# Side-chain substitutions in a minibinder against a DUF5063 protein

The starting design was an 88-residue minibinder directed at a DUF5063 domain-containing protein from Terriglobia.

Target sequence: MEKKEDVWEFEKLEQQLHSFLDEMSELSRKKPNDPVNKFKLKFVNTTLDKLNRLLADYRPFEDFQQFDVDTLPSNSDVVLILAQYIAAGHRFRTDNTAEDDEDNWCWIVRGKTSDLIAGDPDAFKYSSEKNK

Starting binder: DDDDDDALDEAFLKFRLLAFAARFKNISLRRDGDGFTITLTASADGVTLTYTLTLSADDMDNREAYEYLNEQVREIRREFRELKRANR

The two are predicted to dock like this:
Amino acid sequence: MEKKEDVWEFEKLEQQLHSFLDEMSELSRKKPNDPVNKFKLKFVNTTLDKLNRLLADYRPFEDFQQFDVDTLPSNSDVVLILAQYIAAGHRFRTDNTAEDDEDNWCWIVRGKTSDLIAGDPDAFKYSSEKNK
Amino acid sequence: DDDDDDALDEAFLKFRLLAFAARFKNISLRRDGDGFTITLTASADGVTLTYTLTLSADDMDNREAYEYLNEQVREIRREFRELKRANR
């Protein structure tokens, strides 16, 4: 990452991504084949567009930019794509963080370990924890 | 009023992510006047820490909240490590 503002933006987008996944997973469990709500899809697309720019080569798909809001995907298809972005975000975090001299995992900014906590990459393994 | 709720939800989610990365397991948020009280509880090896943070909605944007929470998590992790050493 080139600046500390990019770190804050990534953490915000990752939080939004997890929030979308939680909501869409509940909808997909109940009605997997129903088309996604168009209004929700527009907010998802905004987050994915920003993530594509931040993730760059870590993007999960080379040719995917956003969902087509006119041919609405199913709830389960949206969940599948969101999960891939979460996995890409995890790879991005793993490769762009390092331990500092206080055993904190911190973001690398302009090639240097910063004071911004990113968290141990293993701590971001979801193992059915509650979402709050 | 809705904007205040949105900003606090974002700050709370960021704080939860930082606290999860620091291995806190119990997080609660309570509205307290025009601000928030966040309670964190971490347990290891029979040692339990409870830490309380207060955020004011009037004086914070998302970046300042993130930087404040980042510093608080660093301090809490330092304290927790010292307590674990003392209990060995």

The binder lay against the target with two helices. Helix 1 touched target Lys12, Gln15, Ile117, Gly119 and Ala123. Helix 2 ran from target Glu5 and Trp8, past the loop at Asp115 to Ile117, to an acidic patch around Glu102, which it met with arginines.

All structures and binding changes were computed from modelled interfaces, not measured. Each step modified the parent, the best design up to that point.

## Step 1: N70F and R81K

Binder Asn70 hydrogen-bonded to the backbone of target Asp115 and Ile117, and Arg81 to that of target Glu102. The variant ranked lower and was discarded. It could not be placed reliably on the target. Phenylalanine cannot reproduce an amide's hydrogen bonds, a plausible cause, although R81K may have contributed.

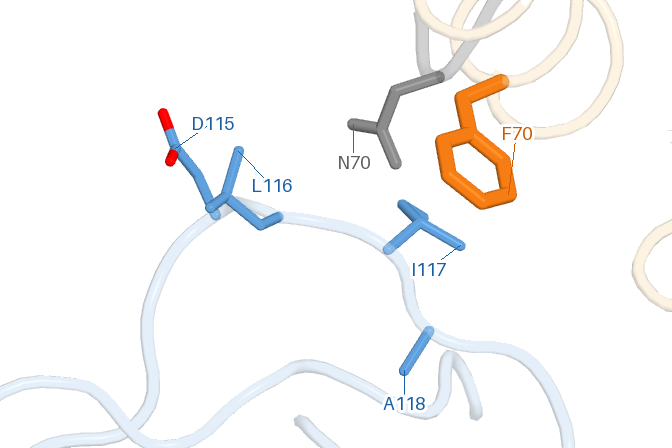
N70F beside target Asp115 to Ala118, with the old side chain gray, the new one orange and target residues blue. In every panel, a dashed line is a polar contact in that particular model; a bond that most other predictions lack is treated as absent in the text.

## Step 2: F15H and L17F

Binder Phe15 had no persistent target contact, while Leu17 rested against target Gln15. The pair was predicted to be strongly beneficial, and the variant became the parent. In a different pose, His15 hydrogen-bonded to target Glu14 and nestled against Gln15, His18 and Phe124, whereas Phe17 made no lasting contact. A ring that also hydrogen-bonds probably suited this partly polar site, but neither substitution was tested alone.

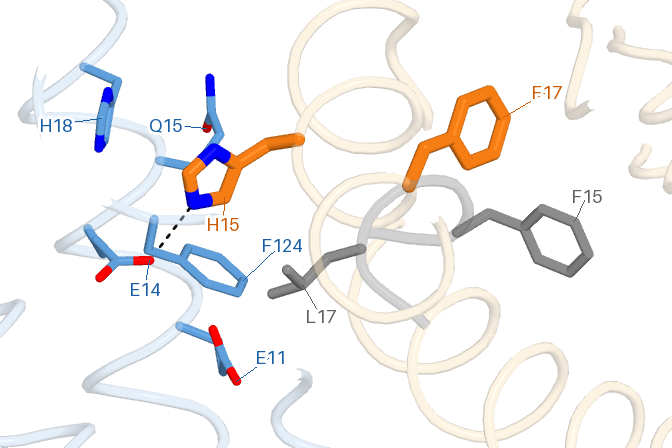
F15H and L17F with target Glu11, Glu14, Gln15, His18 and Phe124, the old binder superimposed on the new pose.

## Step 3: H15E and R63E

Binder His15 occupied the site around target Glu14, and Arg63 formed a salt bridge with target Glu5 while leaning on Trp8. The variant ranked far lower. The pose shifted, Glu15 only grazed target Gln15, and Glu63 lay near target Glu5. Both new carboxylates replaced partners of target glutamates, so repulsion was a likely cause.

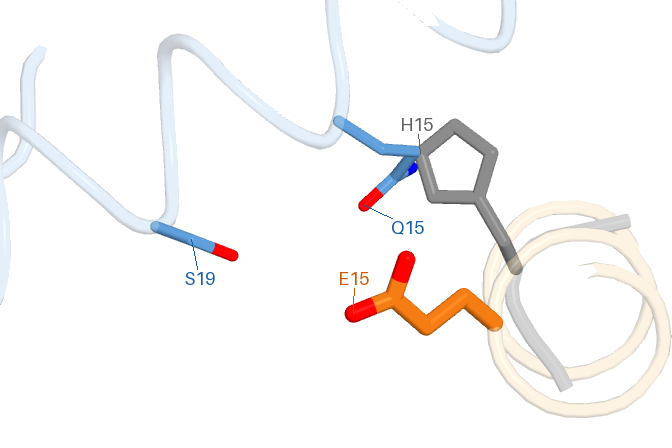
H15E with target Gln15 and Ser19, the old binder superimposed on the new pose.

## Step 4: D1E and N62Q

Binder Asp1, in a loop, had no regular target partner, and Asn62 brushed target Trp8. These conservative substitutions were predicted to be severely damaging. Glu1 remained free, Gln62 settled against target Trp8, and binder Ala19 gained a backbone hydrogen bond to target Gly119. The contacts did not explain the loss.

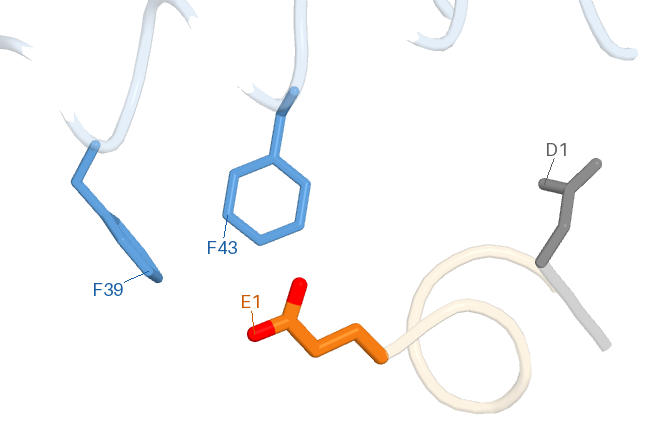
D1E with target Phe39 and Phe43, the old binder superimposed on the new pose.

## Step 5: D45S and V73A

Binder Asp45 sat in a loop without a stable target contact, and Val73 lay against target Ile117. The variant underperformed badly in silico. Ala73 scarcely reached the isoleucine, the pose moved, and binder His15 lost target Glu14 and His18. The smaller side chain may have let the binder slip, though an indirect effect of D45S remained possible.

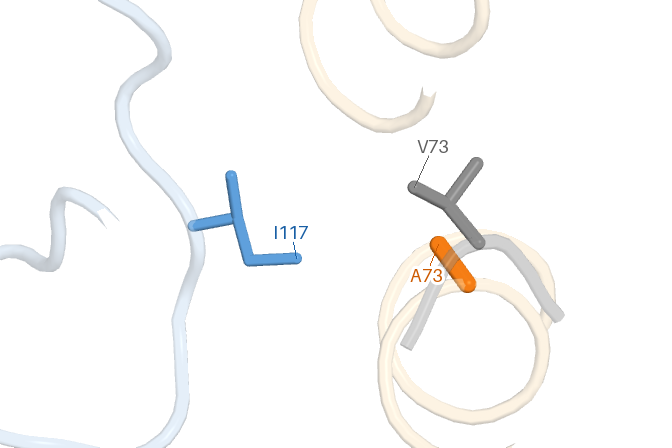
V73A beside target Ile117.

## Step 6: L18E and R81P

Binder Leu18 contacted target Phe124, while Arg81 made a salt bridge and a backbone hydrogen bond with target Glu102. The combination was predicted to be highly deleterious. No dependable pose emerged. Either substitution could have been responsible, since glutamate is a poor partner for a hydrophobic ring and proline disrupts helices.

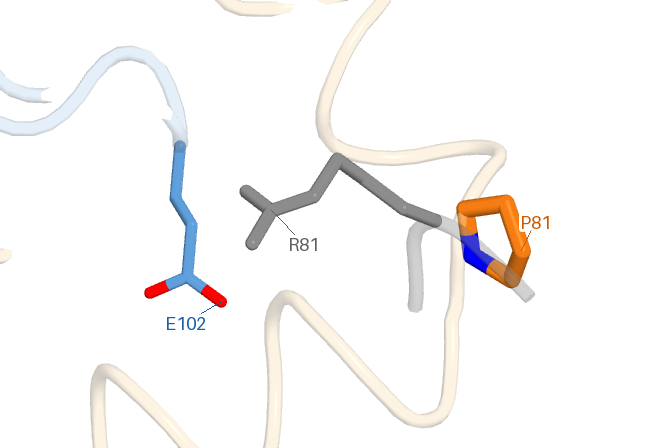
R81P beside target Glu102.

## Step 7: H15E and R63D

Binder His15, the partner of target Glu14, was again replaced together with Arg63, the partner of target Glu5. This variant ranked much lower than the parent. In a shifted pose, Glu15 hardly met target Gln15, and Asp63 kept target Trp8 but not the salt bridge. Shortening the acid at position 63 offered no rescue, although the shared H15E could have explained both results.

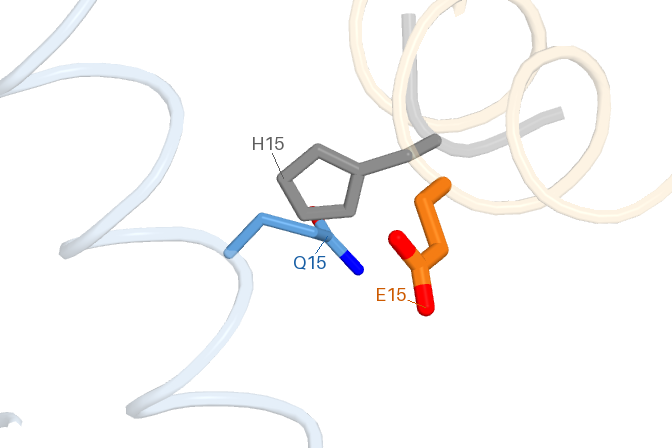
H15E with target Gln15, the old binder superimposed on the new pose.

## Step 8: D6G and R63N

Binder Asp6, in a loop, formed a salt bridge with target Lys12, as Arg63 did with target Glu5. The substitutions were predicted to be very damaging. The model found no trustworthy arrangement of the complex. Removing both charge pairs may have loosened the hold on this target helix.

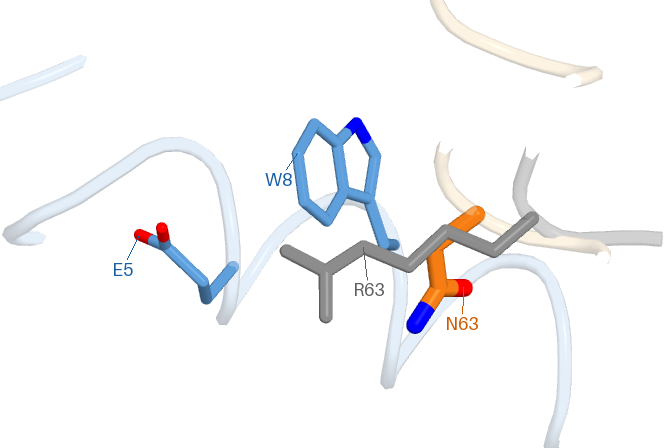
R63N beside target Glu5 and Trp8.

## Step 9: F12I and R63H

Binder Phe12 lay against target Trp8 and Gln15, and Arg63 spanned target Glu5 and Trp8. The variant underperformed by a wide margin in silico. Ile12 retained only target Gln15, while His63 lost the salt bridge and merely skimmed Trp8. Poorer coverage of the tryptophan by both shorter side chains was a likely reason.

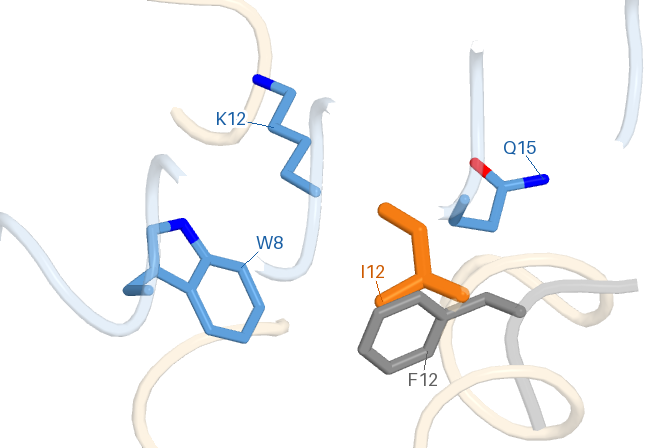
F12I beside target Trp8, Lys12 and Gln15.

## Step 10: F12Y and R63Y

Tyrosines replaced binder Phe12 and Arg63, both neighbours of target Trp8. The result ranked far below the parent. Both rings reached the tryptophan, and Tyr12 exchanged target Gln15 for Glu11 and Lys12. However, the salt bridge to target Glu5 disappeared, as did binder Tyr66's contact with target Glu11. Covering Trp8 was apparently not sufficient.

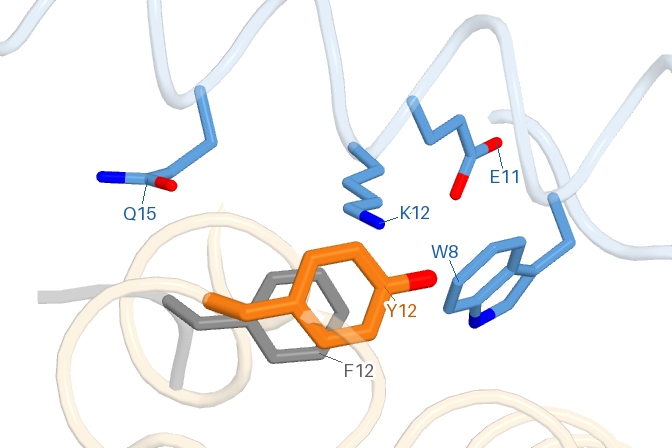
F12Y beside target Trp8, Glu11, Lys12 and Gln15.

## Step 11: Y66F and R81T

Binder Tyr66 rested on target Trp8 and Glu11, and Arg81 engaged target Glu102. A strongly deleterious effect was predicted. Phe66 kept both neighbours, while Thr81 made no sustained contact. The missing hydroxyl, the lost salt bridge or threonine's weak helix preference could each have mattered.

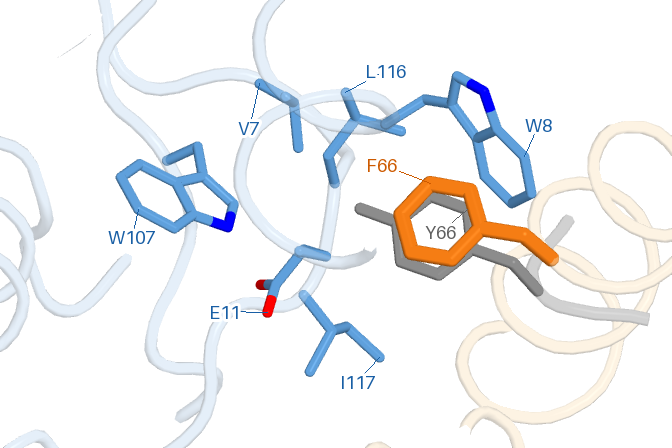
Y66F among target Val7, Trp8, Glu11, Trp107, Leu116 and Ile117.

## Step 12: A19M and R77D

Binder Ala19 lightly touched target Ile117, Ala118, Gly119 and Phe124. Binder Arg77 formed a salt bridge with target Asp103 and hydrogen-bonded to its backbone and to Asn104. The variant ranked far lower. Its pose was too uncertain to interpret, but methionine may have crowded a tight space, and aspartate may have been repelled by the acidic patch.

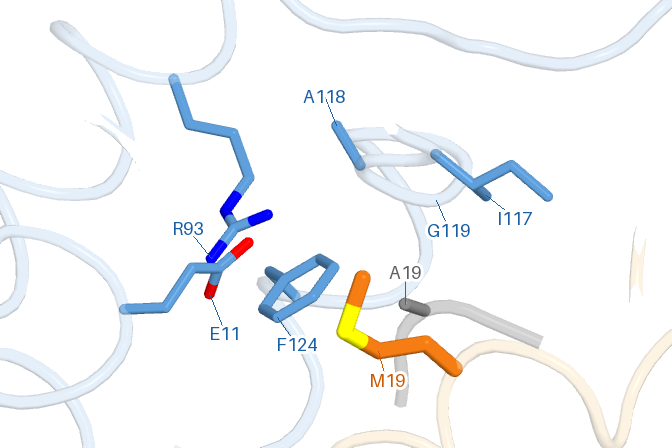
A19M among target Glu11, Arg93, Ile117, Ala118, Gly119 and Phe124.

## Step 13: F12L and R16K

Binder Phe12 touched target Trp8 and Gln15. Binder Arg16, close to the like-charged target Arg93, formed a salt bridge with Glu11 and a hydrogen bond to the Ile117 backbone. The pair was predicted to be highly damaging. Yet Lys16 preserved both bonds, and Leu12 kept its neighbours and added target Lys12. The contacts gave no clear explanation, though the flat aromatic and guanidinium groups may have fitted better.

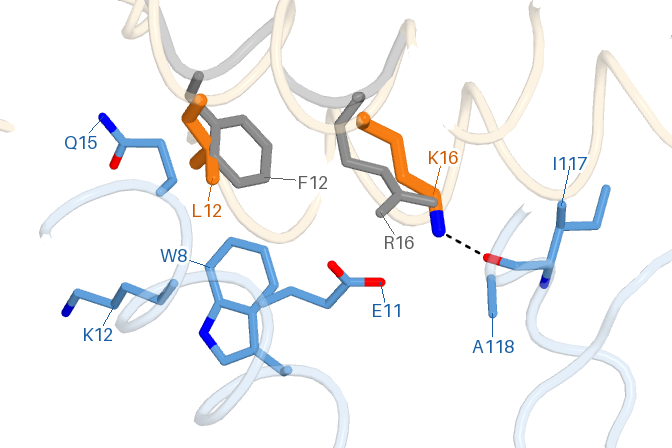
F12L and R16K with target Trp8, Glu11, Lys12, Gln15, Ile117 and Ala118.

## Step 14: N62E and R77L

Binder Asn62 was in marginal contact with target Trp8, and Arg77 bonded to target Asp103 and Asn104. The variant outperformed the parent in silico and replaced it. Glu62 and binder Asp9 both gained salt bridges to target Lys12, whereas Leu77 only brushed target Asn104. Better charge pairing, perhaps aided by leucine's helix preference, may have outweighed the lost arginine bonds and binder Val73's lost contact with target Ile117.

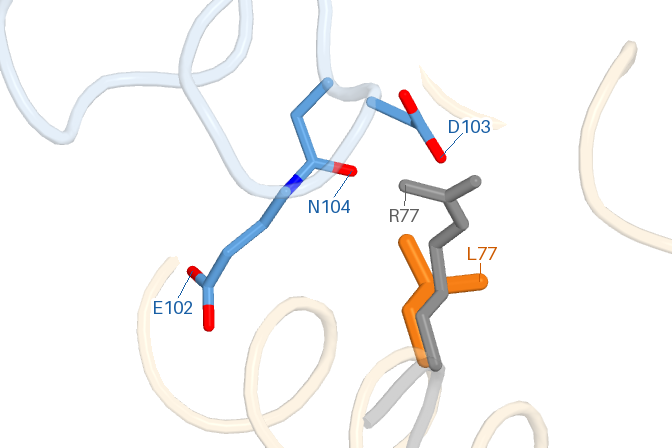
R77L beside target Glu102, Asp103 and Asn104.

## Step 15: L18V and E62Q

Binder Leu18 lay against target Phe124, and Glu62 paired with target Lys12. The substitutions were predicted to be neutral together, so the parent was retained. Val18 touched target Ala123 as well as Phe124, Gln62 contacted target Trp8, and binder Val73 regained target Ile117. Added packing may have offset the salt bridges to target Lys12 lost at binder positions 9 and 62.

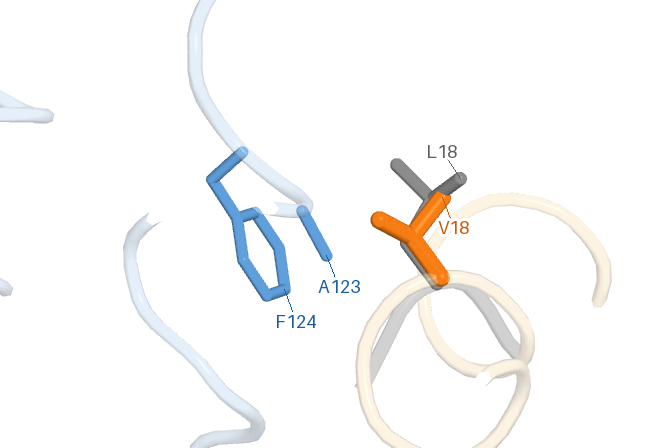
L18V beside target Ala123 and Phe124.

## Step 16: R23K and R81E

Binder Arg23 hydrogen-bonded to target Asn104 and the Asp103 backbone, while Arg81 now only grazed target Glu102. The pair was predicted to be advantageous and was carried forward. Lys23 kept the backbone bond, and Glu81 had no consistent target contact. Elsewhere, binder Ala19 gained target Ala118, and Arg74 hydrogen-bonded to the target Asp115 backbone. The benefit may therefore have come indirectly, through slightly closer seating.

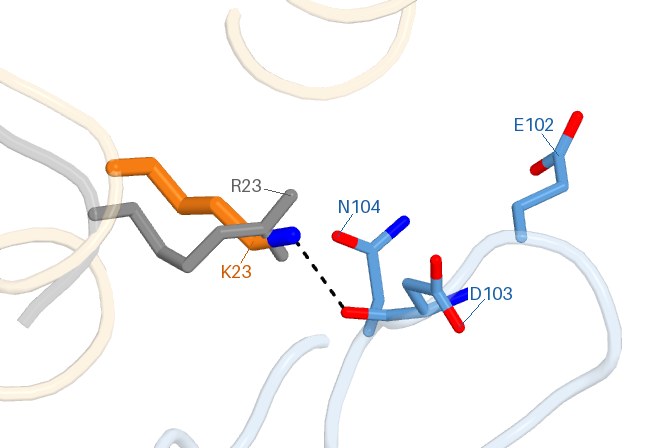
R23K beside target Glu102, Asp103 and Asn104.

## What the target asks of a binder

The best design carried F15H, L17F, R23K, N62E, R77L and R81E. It ranked far higher than the start, with a confidently predicted interface.

Final binder: DDDDDDALDEAFLKHRFLAFAAKFKNISLRRDGDGFTITLTASADGVTLTYTLTLSADDMDEREAYEYLNEQVREILREFEELKRANR

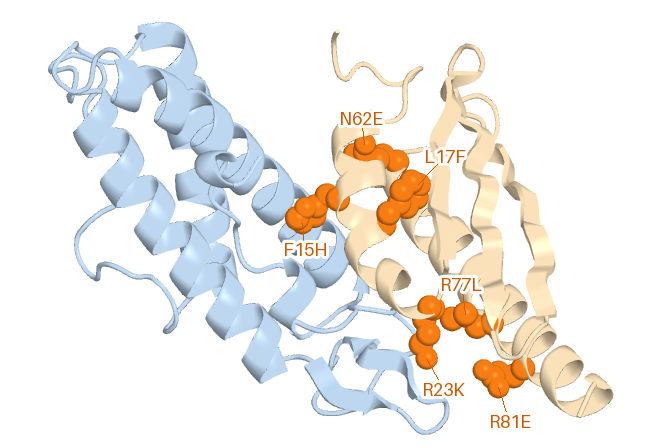
The final complex, with the target pale blue, the binder pale orange and side chains that differ from the start as orange spheres.

Because substitutions came in pairs, individual preferences remained inferences. On binder helix 1, the predictions favored histidine at 15, hydrogen-bonded to target Glu14, and phenylalanine at 12, against target Trp8. They also favored Arg16 bridging target Glu11 and the Ile117 backbone. Hydrophobic residues at binder 18 and 20 covered target Phe124 and Ile117, with a small alanine at 19 and Lys23 reaching the target Asp103 backbone.

On helix 2, they favored Glu62, Arg63 and Tyr66 around target Trp8, with Glu62 meeting target Lys12, although glutamine was tolerated there alongside L18V. Every variant that replaced Arg63 ranked far lower. Binder Asn70 supplied an amide for the target's loop backbone, and Arg74 and Arg78, never varied, complemented the acidic patch. Arginine proved dispensable at binder 77 and 81 in the later parents.

The predictions argued against acids at binder 15, 18, 63 and 77, bulk at 19 and 70, alanine at 73, and proline within helix 2.